# Side chains at the interface between a minibinder and a CBS domain protein

The target was a CBS domain-containing protein from an unclassified Chloroflexota bacterium, possibly a single domain of it.

Target sequence: MNASPSPASSLSVWEMNYLLSKIKVKDVMTKVVLTVTEDTPIEEAARIMADNKIGGLPVMRAGQVAGIITETDLFKIFLELMGAREAGVRATILVLDKPGQLAQITRVVANMGGNVVAFGQFTGEDLSNRLVTFKVSGLSEDQLRAEIEPIVVKIIDMRTTR

Starting minibinder, 91 residues: SSISFSSSSGSLRIRKGKNPNERVASFPSGGKLISLIFEKVDGDWTVKRFSQFSTEEELEKFLEEVAEEAEEELDMEEILELLGFIQFLLR

A model of the two together, with the target as the first chain:
Amino acid sequence: MNASPSPASSLSVWEMNYLLSKIKVKDVMTKVVLTVTEDTPIEEAARIMADNKIGGLPVMRAGQVAGIITETDLFKIFLELMGAREAGVRATILVLDKPGQLAQITRVVANMGGNVVAFGQFTGEDLSNRLVTFKVSGLSEDQLRAEIEPIVVKIIDMRTTR
Amino acid sequence: SSISFSSSSGSLRIRKGKNPNERVASFPSGGKLISLIFEKVDGDWTVKRFSQFSTEEELEKFLEEVAEEAEEELDMEEILELLGFIQFLLR
Repeated sequence: MNASPSPASSLSVWEMNYLLSKIKVKDVMTKVVLTVTEDTPIEEAARIMADNKIGGLPVMRAGQVAGIITETDLFKIFLELMGAREAGVRATILVLDKPGQLAQITRVVANMGGNVVAFGQFTGEDLSNRLVTFKVSGLSEDQLRAEIEPIVVKIIDMRTTR
Repeated sequence: SSISFSSSSGSLRIRKGKNPNERVASFPSGGKLISLIFEKVDGDWTVKRFSQFSTEEELEKFLEEVAEEAEEELDMEEILELLGFIQFLLR
């Protein structure tokens, strides 16, 4: 996300030209350019950006510059992963951190004729559990709540989104 | 296997300028399309011109005026220096 306001993001073209005219590339450039390839996993690119406090990575292909991946691109990918543009019932639940818990959740949704359109796991309240946020199409809030509530530790949030 | 970064990221290109001492980079940033004209002065690269555009059509018309049509061969050390500046700018 654009959480790191640079001088360039708030300046007019004229102001940017004025500031840039006063510097040499070698005096400010990143000395060791961090790059990725087209095969680099998204989360690895995100980690590189976060750990090195940089907002963009050149994408290399066979020794050539093929493109660039930025924080804005990662933000768009996050929106897709969480189904931000998808209509459905969004649920956040606490589940036991044991094999089979997620399979049971998804099986219950499928048995009702629902479709999981987004799914994410997060750290739970302790080592015995995990938070899960998911979005389901094809079901009402009442349908989903009735079948999910008895098989999870608790429902943190459940709401219909557009 | 992994999701490609090329699908929605837009192009980063560095080309020779029509002036032999210039290089022209273009890349997306912050919802705009950025162009930088670098000029080599006394052995050092400086930024001669920063430009931004709202559409690919505007950018391409600008690039036709300032950059060579084909990008054939640039020194890799030179490219890495300019990429280092771009990476700095994108912080």

In the starting model, the binder's second helix lay across the target's Val28, Met29, Thr30 and Ile54. Its fourth strand ran along the target from Val13 to Lys26, and its N-terminal loop reached toward the target's Val36 and Ile69. All structures and effects on binding described here came from computational prediction, not laboratory measurement.

Edits always refer to binder residues. Each mutant was made from, and compared with, the best design up to that point, called the current lead.

## Helix, loop and strand contacts

The first mutant combined Arg49 to Lys, Ile79 to Lys, Leu83 to Asn and Arg91 to Lys. The predicted consequence was greatly weakened binding, with no reliable placement on the target. Leu83, in the second helix, had rested on the target's Val33, Pro58 and Val65. Polar asparagine probably suited that nonpolar patch poorly, but the edits could not be judged separately.

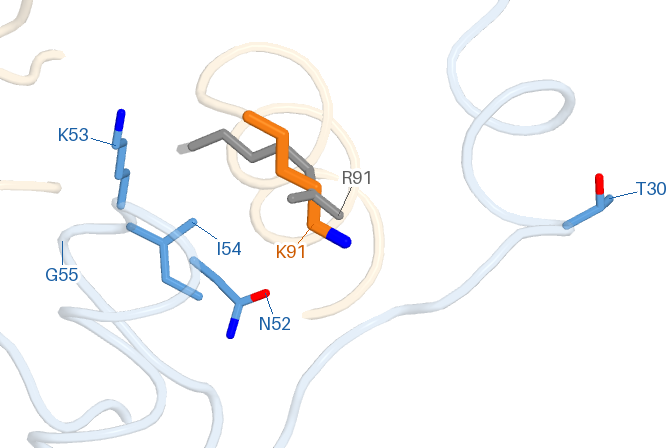
Arg91 to Lys near the target's Lys53 and Ile54, with the old side chain gray, the new one orange and target residues blue. Only one of the repeated predictions is pictured each time, with dashes for its possible hydrogen bonds; only those that persist from model to model count as bonds in the text.

Ser9 to Ala left predicted affinity about level with the current lead. Both side chains at this loop position only grazed the target's Ile68 and Asp73, so the hydroxyl appeared dispensable. Nearby, the binder's Ile3 gained contacts while its Phe5 lost some.

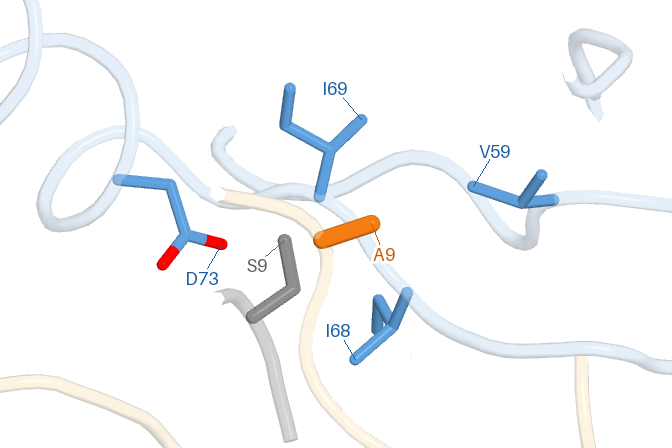
Ser9 to Ala beside the target's Ile68 and Asp73.

With Phe50 to His in place, the binder was expected to bind less well. From the fourth strand, phenylalanine had covered the target's helical Val13, Met16 and Leu20. Histidine kept the backbone hydrogen bond to the target's Asn17 but lost Val13, suggesting that this greasy surface preferred the larger, less polar ring.

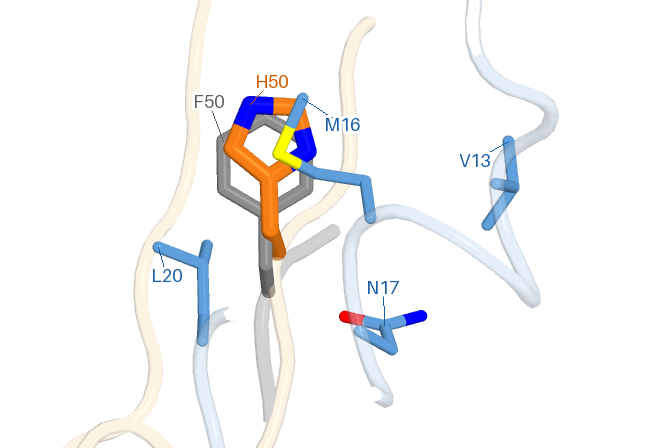
Phe50 to His among the target's Val13, Met16, Asn17 and Leu20.

The computed consequence of Thr46 to Val was preserved binding. Valine resembles threonine in shape and sat against the target's Lys24 in the same way, so this strand position seemed not to need a hydroxyl.

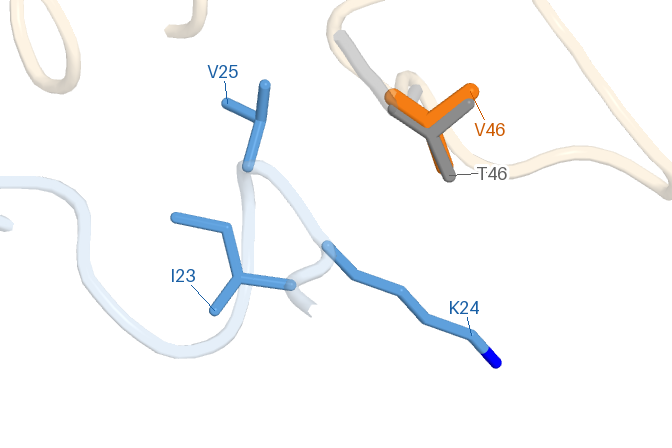
Thr46 to Val beside the target's Lys24.

## The two ends of the binder

Together, Ser2 to Arg, Asp44 to Glu, Ile86 to Val and Leu90 to Asp brought a steep decline in predicted affinity. The complex could no longer be modelled with confidence. Asp44 had formed salt bridges with the target's Lys24 and Lys26, and Leu90 had lain against its Gly55, Gly56 and Ile68. Burying a charge at position 90 may have been costly, although no edit was isolated.

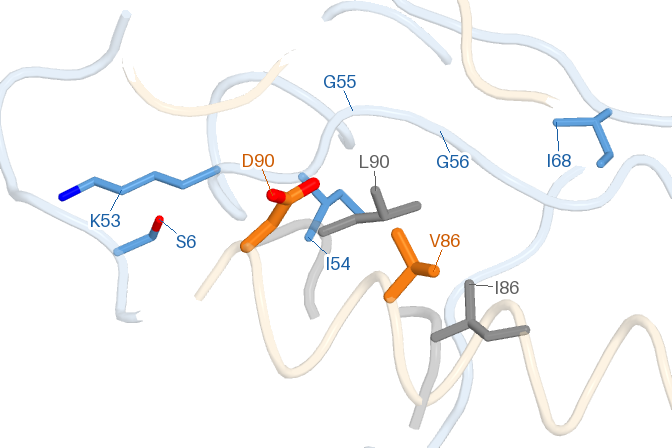
Leu90 to Asp and Ile86 to Val near the target's Gly55, Gly56 and Ile68.

Carrying Ser2 to Ala, Leu36 to Ile, Lys48 to Arg and Phe88 to Asp, the binder was expected to bind far worse. Ala2 lacked serine's hydrogen bond to the target's Asp39 backbone, while positions 36 and 48 had made only marginal contact. Asp88 still met the target's Val28 but lost Met29. Exchanging a ring for a short, charged group was a plausible, unproven cause.

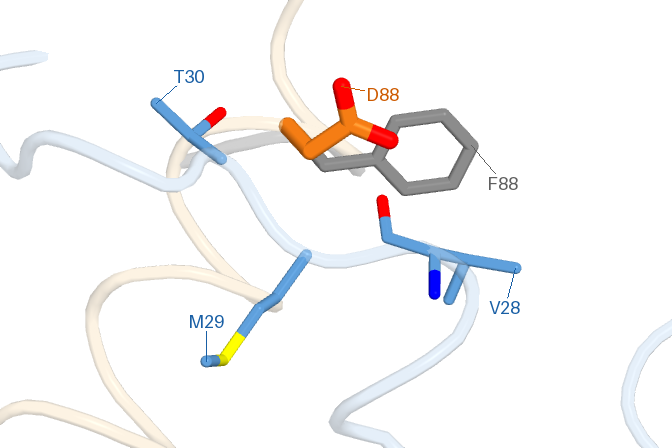
Phe88 to Asp beside the target's Val28, Met29 and Thr30.

Ser6 to Asp had little predicted consequence for binding. This loop serine had only brushed the target's Glu38, and aspartate made no lasting contact, so there was apparently little to lose.

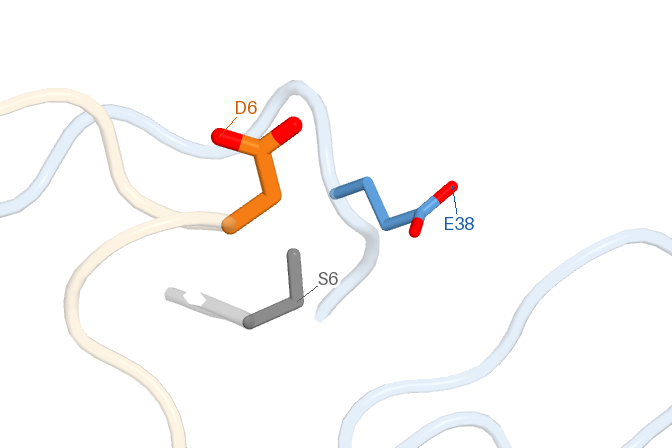
Ser6 to Asp near the target's Glu38.

Leu90 to Gln lowered predicted affinity far below that of the current lead. Leucine, at the end of the second helix, had combined nonpolar packing with a backbone-to-backbone hydrogen bond to the target's Gly55. Glutamine still bonded to that glycine's backbone, but it left the target's Gly56 and Ile68 for Ile54, and the binder shifted. Both polar replacements tried here were consistent with a need for hydrophobic packing.

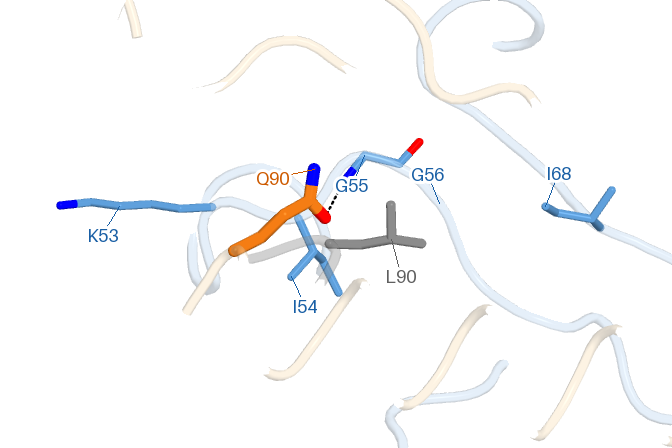
Leu90 to Gln near the target's Ile54, Gly55, Gly56 and Ile68.

With Arg91 to Gln, the binder was modelled as binding about equally well. The terminal arginine had hydrogen-bonded to the target's Lys53 backbone and leaned on its Ile54. Glutamine made only glancing contacts, implying that those interactions contributed little.

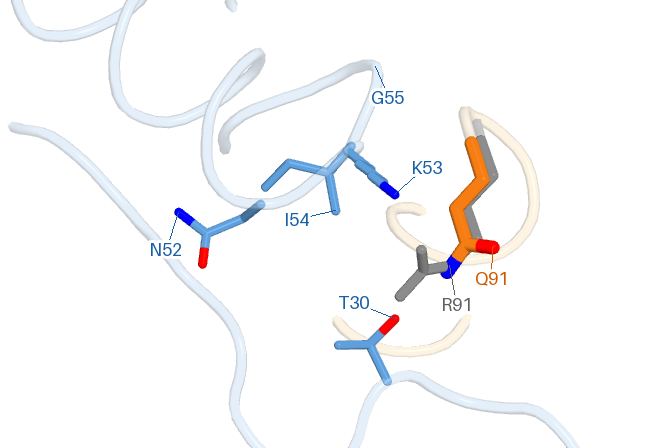
Arg91 to Gln near the target's Thr30, Lys53 and Gly55.

The predicted consequence of Ser11 to Tyr was likewise preserved binding. Serine, in the first strand, had skimmed the target's Gly67, and tyrosine merely skimmed Ala66 and Ile68 as well. The added bulk apparently found nothing to fill.

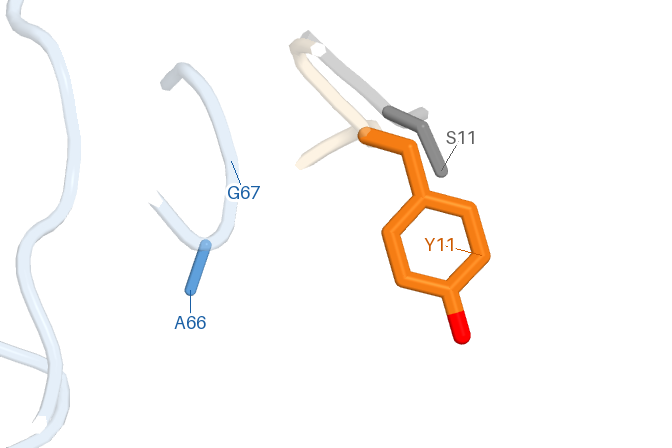
Ser11 to Tyr beside the target's Ala66 and Gly67.

## Along the second helix

Phe85 to Arg caused a large decline in computed affinity and left no dependable model of the complex. The ring had nestled among the target's Ile23, Val25 and Val28. These aliphatic side chains offer nothing to compensate a buried charge, which probably explained the result.

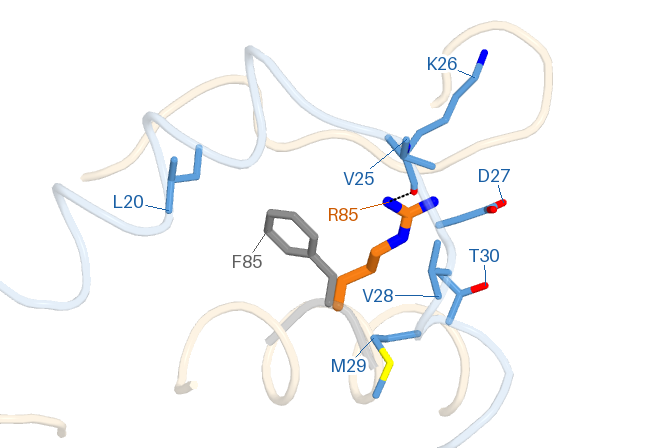
Phe85 to Arg near the target's Val25 and Val28.

With Ile3 to Leu, Thr46 to Asp, Ile79 to Phe and Gly84 to Asn in place, the binder was expected to bind much worse. Its position became uncertain. Gly84 had approached the target's Thr30 closely enough for a backbone-to-backbone hydrogen bond, perhaps leaving no room for a side chain. The other edits could also have contributed.

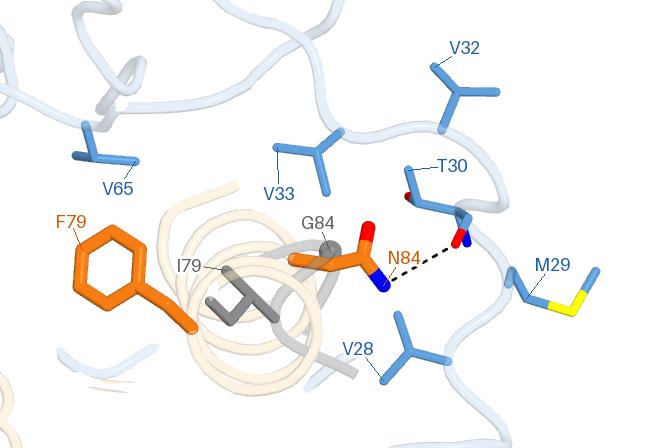
Gly84 to Asn and Ile79 to Phe near the target's Thr30, Val33 and Val65.

The modelled consequence of Gln87 to Leu was severely weakened binding. Glutamine had packed against the target's Thr30 and Ile54 while hydrogen-bonding to the backbone of its Leu34 and Gly56. Leucine, whose side chain cannot make such bonds, touched the target's Val33 instead, and the binder's Leu90 lost its bond to the target's Gly55. This pocket seemed to need a polar partner for its backbone groups.

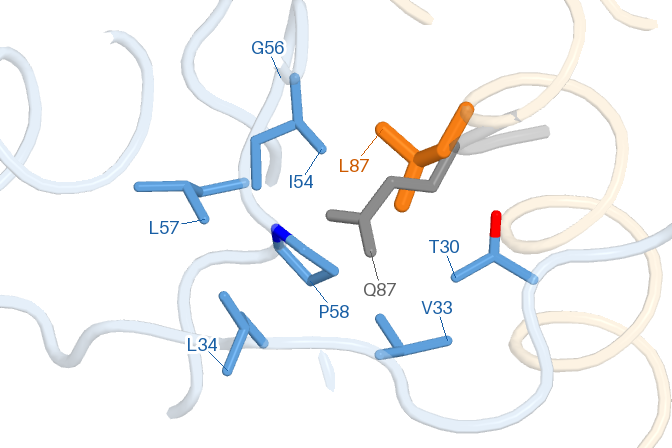
Gln87 to Leu among the target's Thr30, Val33, Leu34 and Gly56.

Phe88 to Trp improved predicted affinity, and this mutant became the current lead. Tryptophan kept the contacts with the target's Val28 and Met29 and added Ile23 and the N-terminal tail from Asn2 to Pro5. Hydrogen bonds formed with the target's Asn2, Ser4 and Thr30, and the neighboring binder residue, Leu89, also bonded to that Ser4. The larger ring probably helped by giving the tail a surface to settle on.

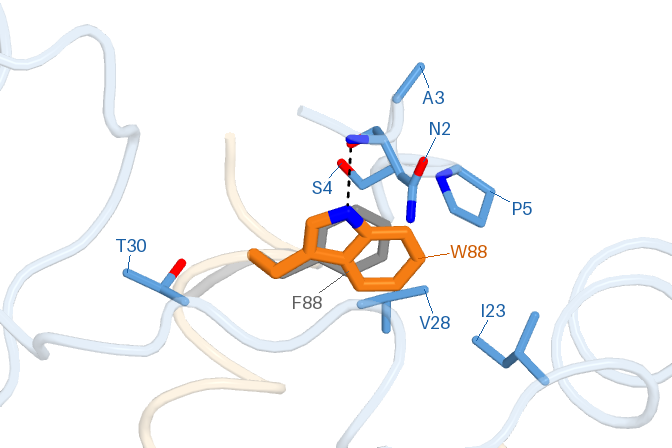
Phe88 to Trp among the target's Asn2 to Pro5, Ile23 and Val28.

With Ser7 to Gln, Leu12 to Trp, Asp44 to Glu and Glu81 to Gln added, the binder was expected to bind far less well. Leu12, in the first strand, had touched the target's Pro58, Val65, Gly67 and Ile68. Tryptophan kept Ile68 but moved toward Gly55, Gly56 and Thr70, and the binder's Gly10 lost its backbone bond to the target's Ile68. Glu44 also lacked the salt bridge to the target's Lys24. Either change might have been responsible.

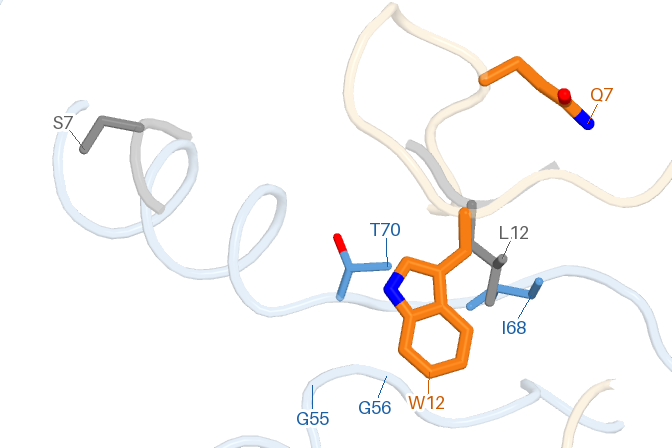
Leu12 to Trp and Ser7 to Gln, with the old binder laid onto the new pose, and the target's Gly55, Gly56, Ile68 and Thr70.

The predicted consequence of Leu89 to Glu was weakened binding. Leucine had packed against Pro5 and Pro7 in the target's tail. Glutamate only grazed the target's Ser6 and Met16, and the binder's Trp88 lost its hydrogen bonds to the tail. Positions 88 and 89 therefore seemed to hold this segment together.

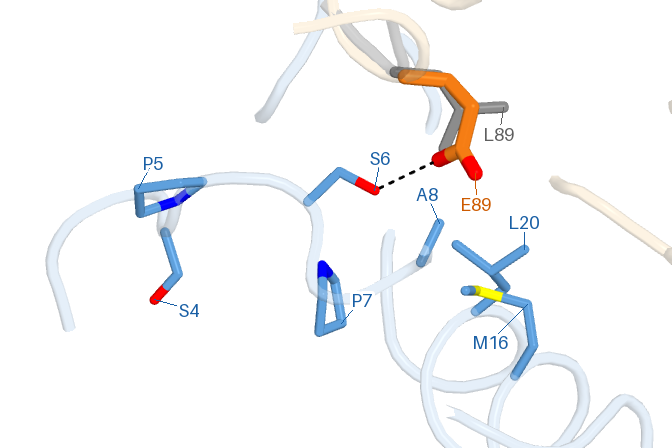
Leu89 to Glu near the target's Pro5, Ser6, Pro7 and Met16.

## The edges of the interface

Ser2 to Asn, Phe5 to Tyr, Ile79 to Gln and Leu80 to Gln jointly raised predicted affinity, and all four passed into the current lead. Asn2 touched the target's Asp39, and Tyr5 lost steady contact while the binder's Ile3 took up the target's Val36, Val59 and Ile69. Where Ile79 had only brushed the target's Val65, glutamine packed against it and hydrogen-bonded to the backbone of Gly63 and Val65. Gln80 remained peripheral. The new bonds may have helped, but no single edit could be credited.

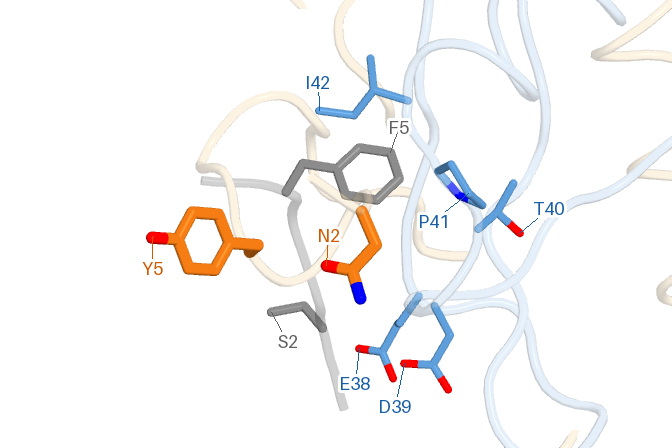
Phe5 to Tyr and Ser2 to Asn near the target's Glu38, Asp39 and Thr40, with the old binder laid onto the new pose.

With Thr46 to Tyr, the binder was expected to bind about as well as the current lead, which was retained. Tyrosine packed against the target's Lys24, which threonine now only grazed. The binder's Glu81 gained a salt bridge to the target's Lys26 while its Ile3 lost packing, changes that may have offset one another.

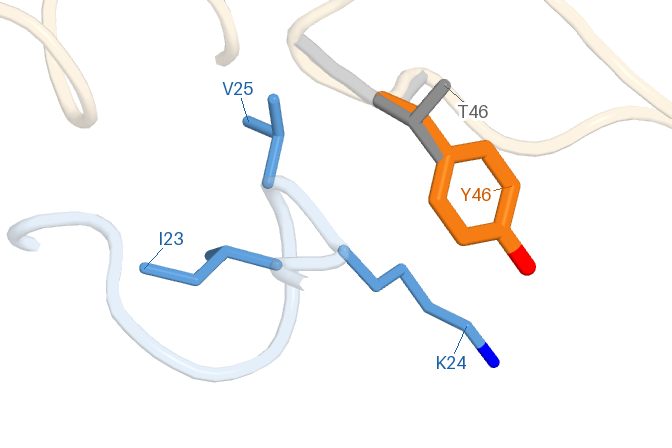
Thr46 to Tyr beside the target's Ile23, Lys24 and Val25.

## The interface as a whole

The best design carried Ser2 to Asn, Phe5 to Tyr, Ile79 to Gln, Leu80 to Gln and Phe88 to Trp. It had a confidently modelled interface and was predicted to bind better than the starting design.

Final sequence: SNISYSSSSGSLRIRKGKNPNERVASFPSGGKLISLIFEKVDGDWTVKRFSQFSTEEELEKFLEEVAEEAEEELDMEEQQELLGFIQWLLR

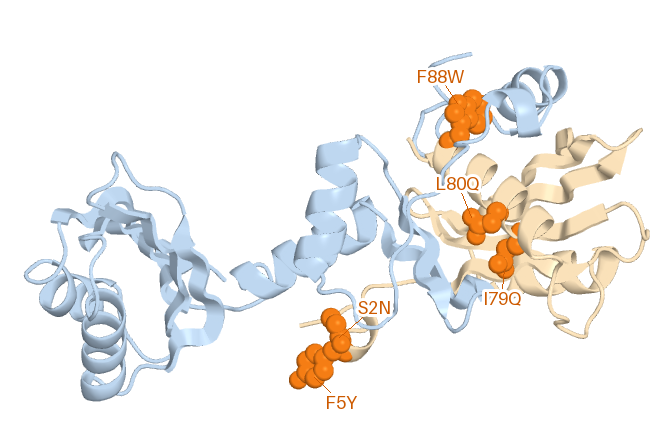
The final complex, with the target pale blue, the binder pale orange and side chains that differ from the start as orange spheres.

The predictions favored a binder anchored by its second helix. They favored phenylalanine at position 85 against the target's Ile23, Val25 and Val28, tryptophan at 88 and leucine at 89 against its N-terminal tail, and leucine at 90 beside its Gly55. Amid these nonpolar residues, glutamine at 87 supplied hydrogen bonds to the target's backbone. On the fourth strand, phenylalanine at 50 suited the target's hydrophobic helical face.

Combined edits gave weaker support for keeping the binder's Leu12, Asp44, Leu83 and Gly84, and for glutamine at 79. Binder positions 6, 9, 11, 46 and 91 tolerated the single edits tried, without predicted gain. The models argued against charged or more polar replacements at 50, 85, 89 and 90, and against a nonpolar side chain at 87.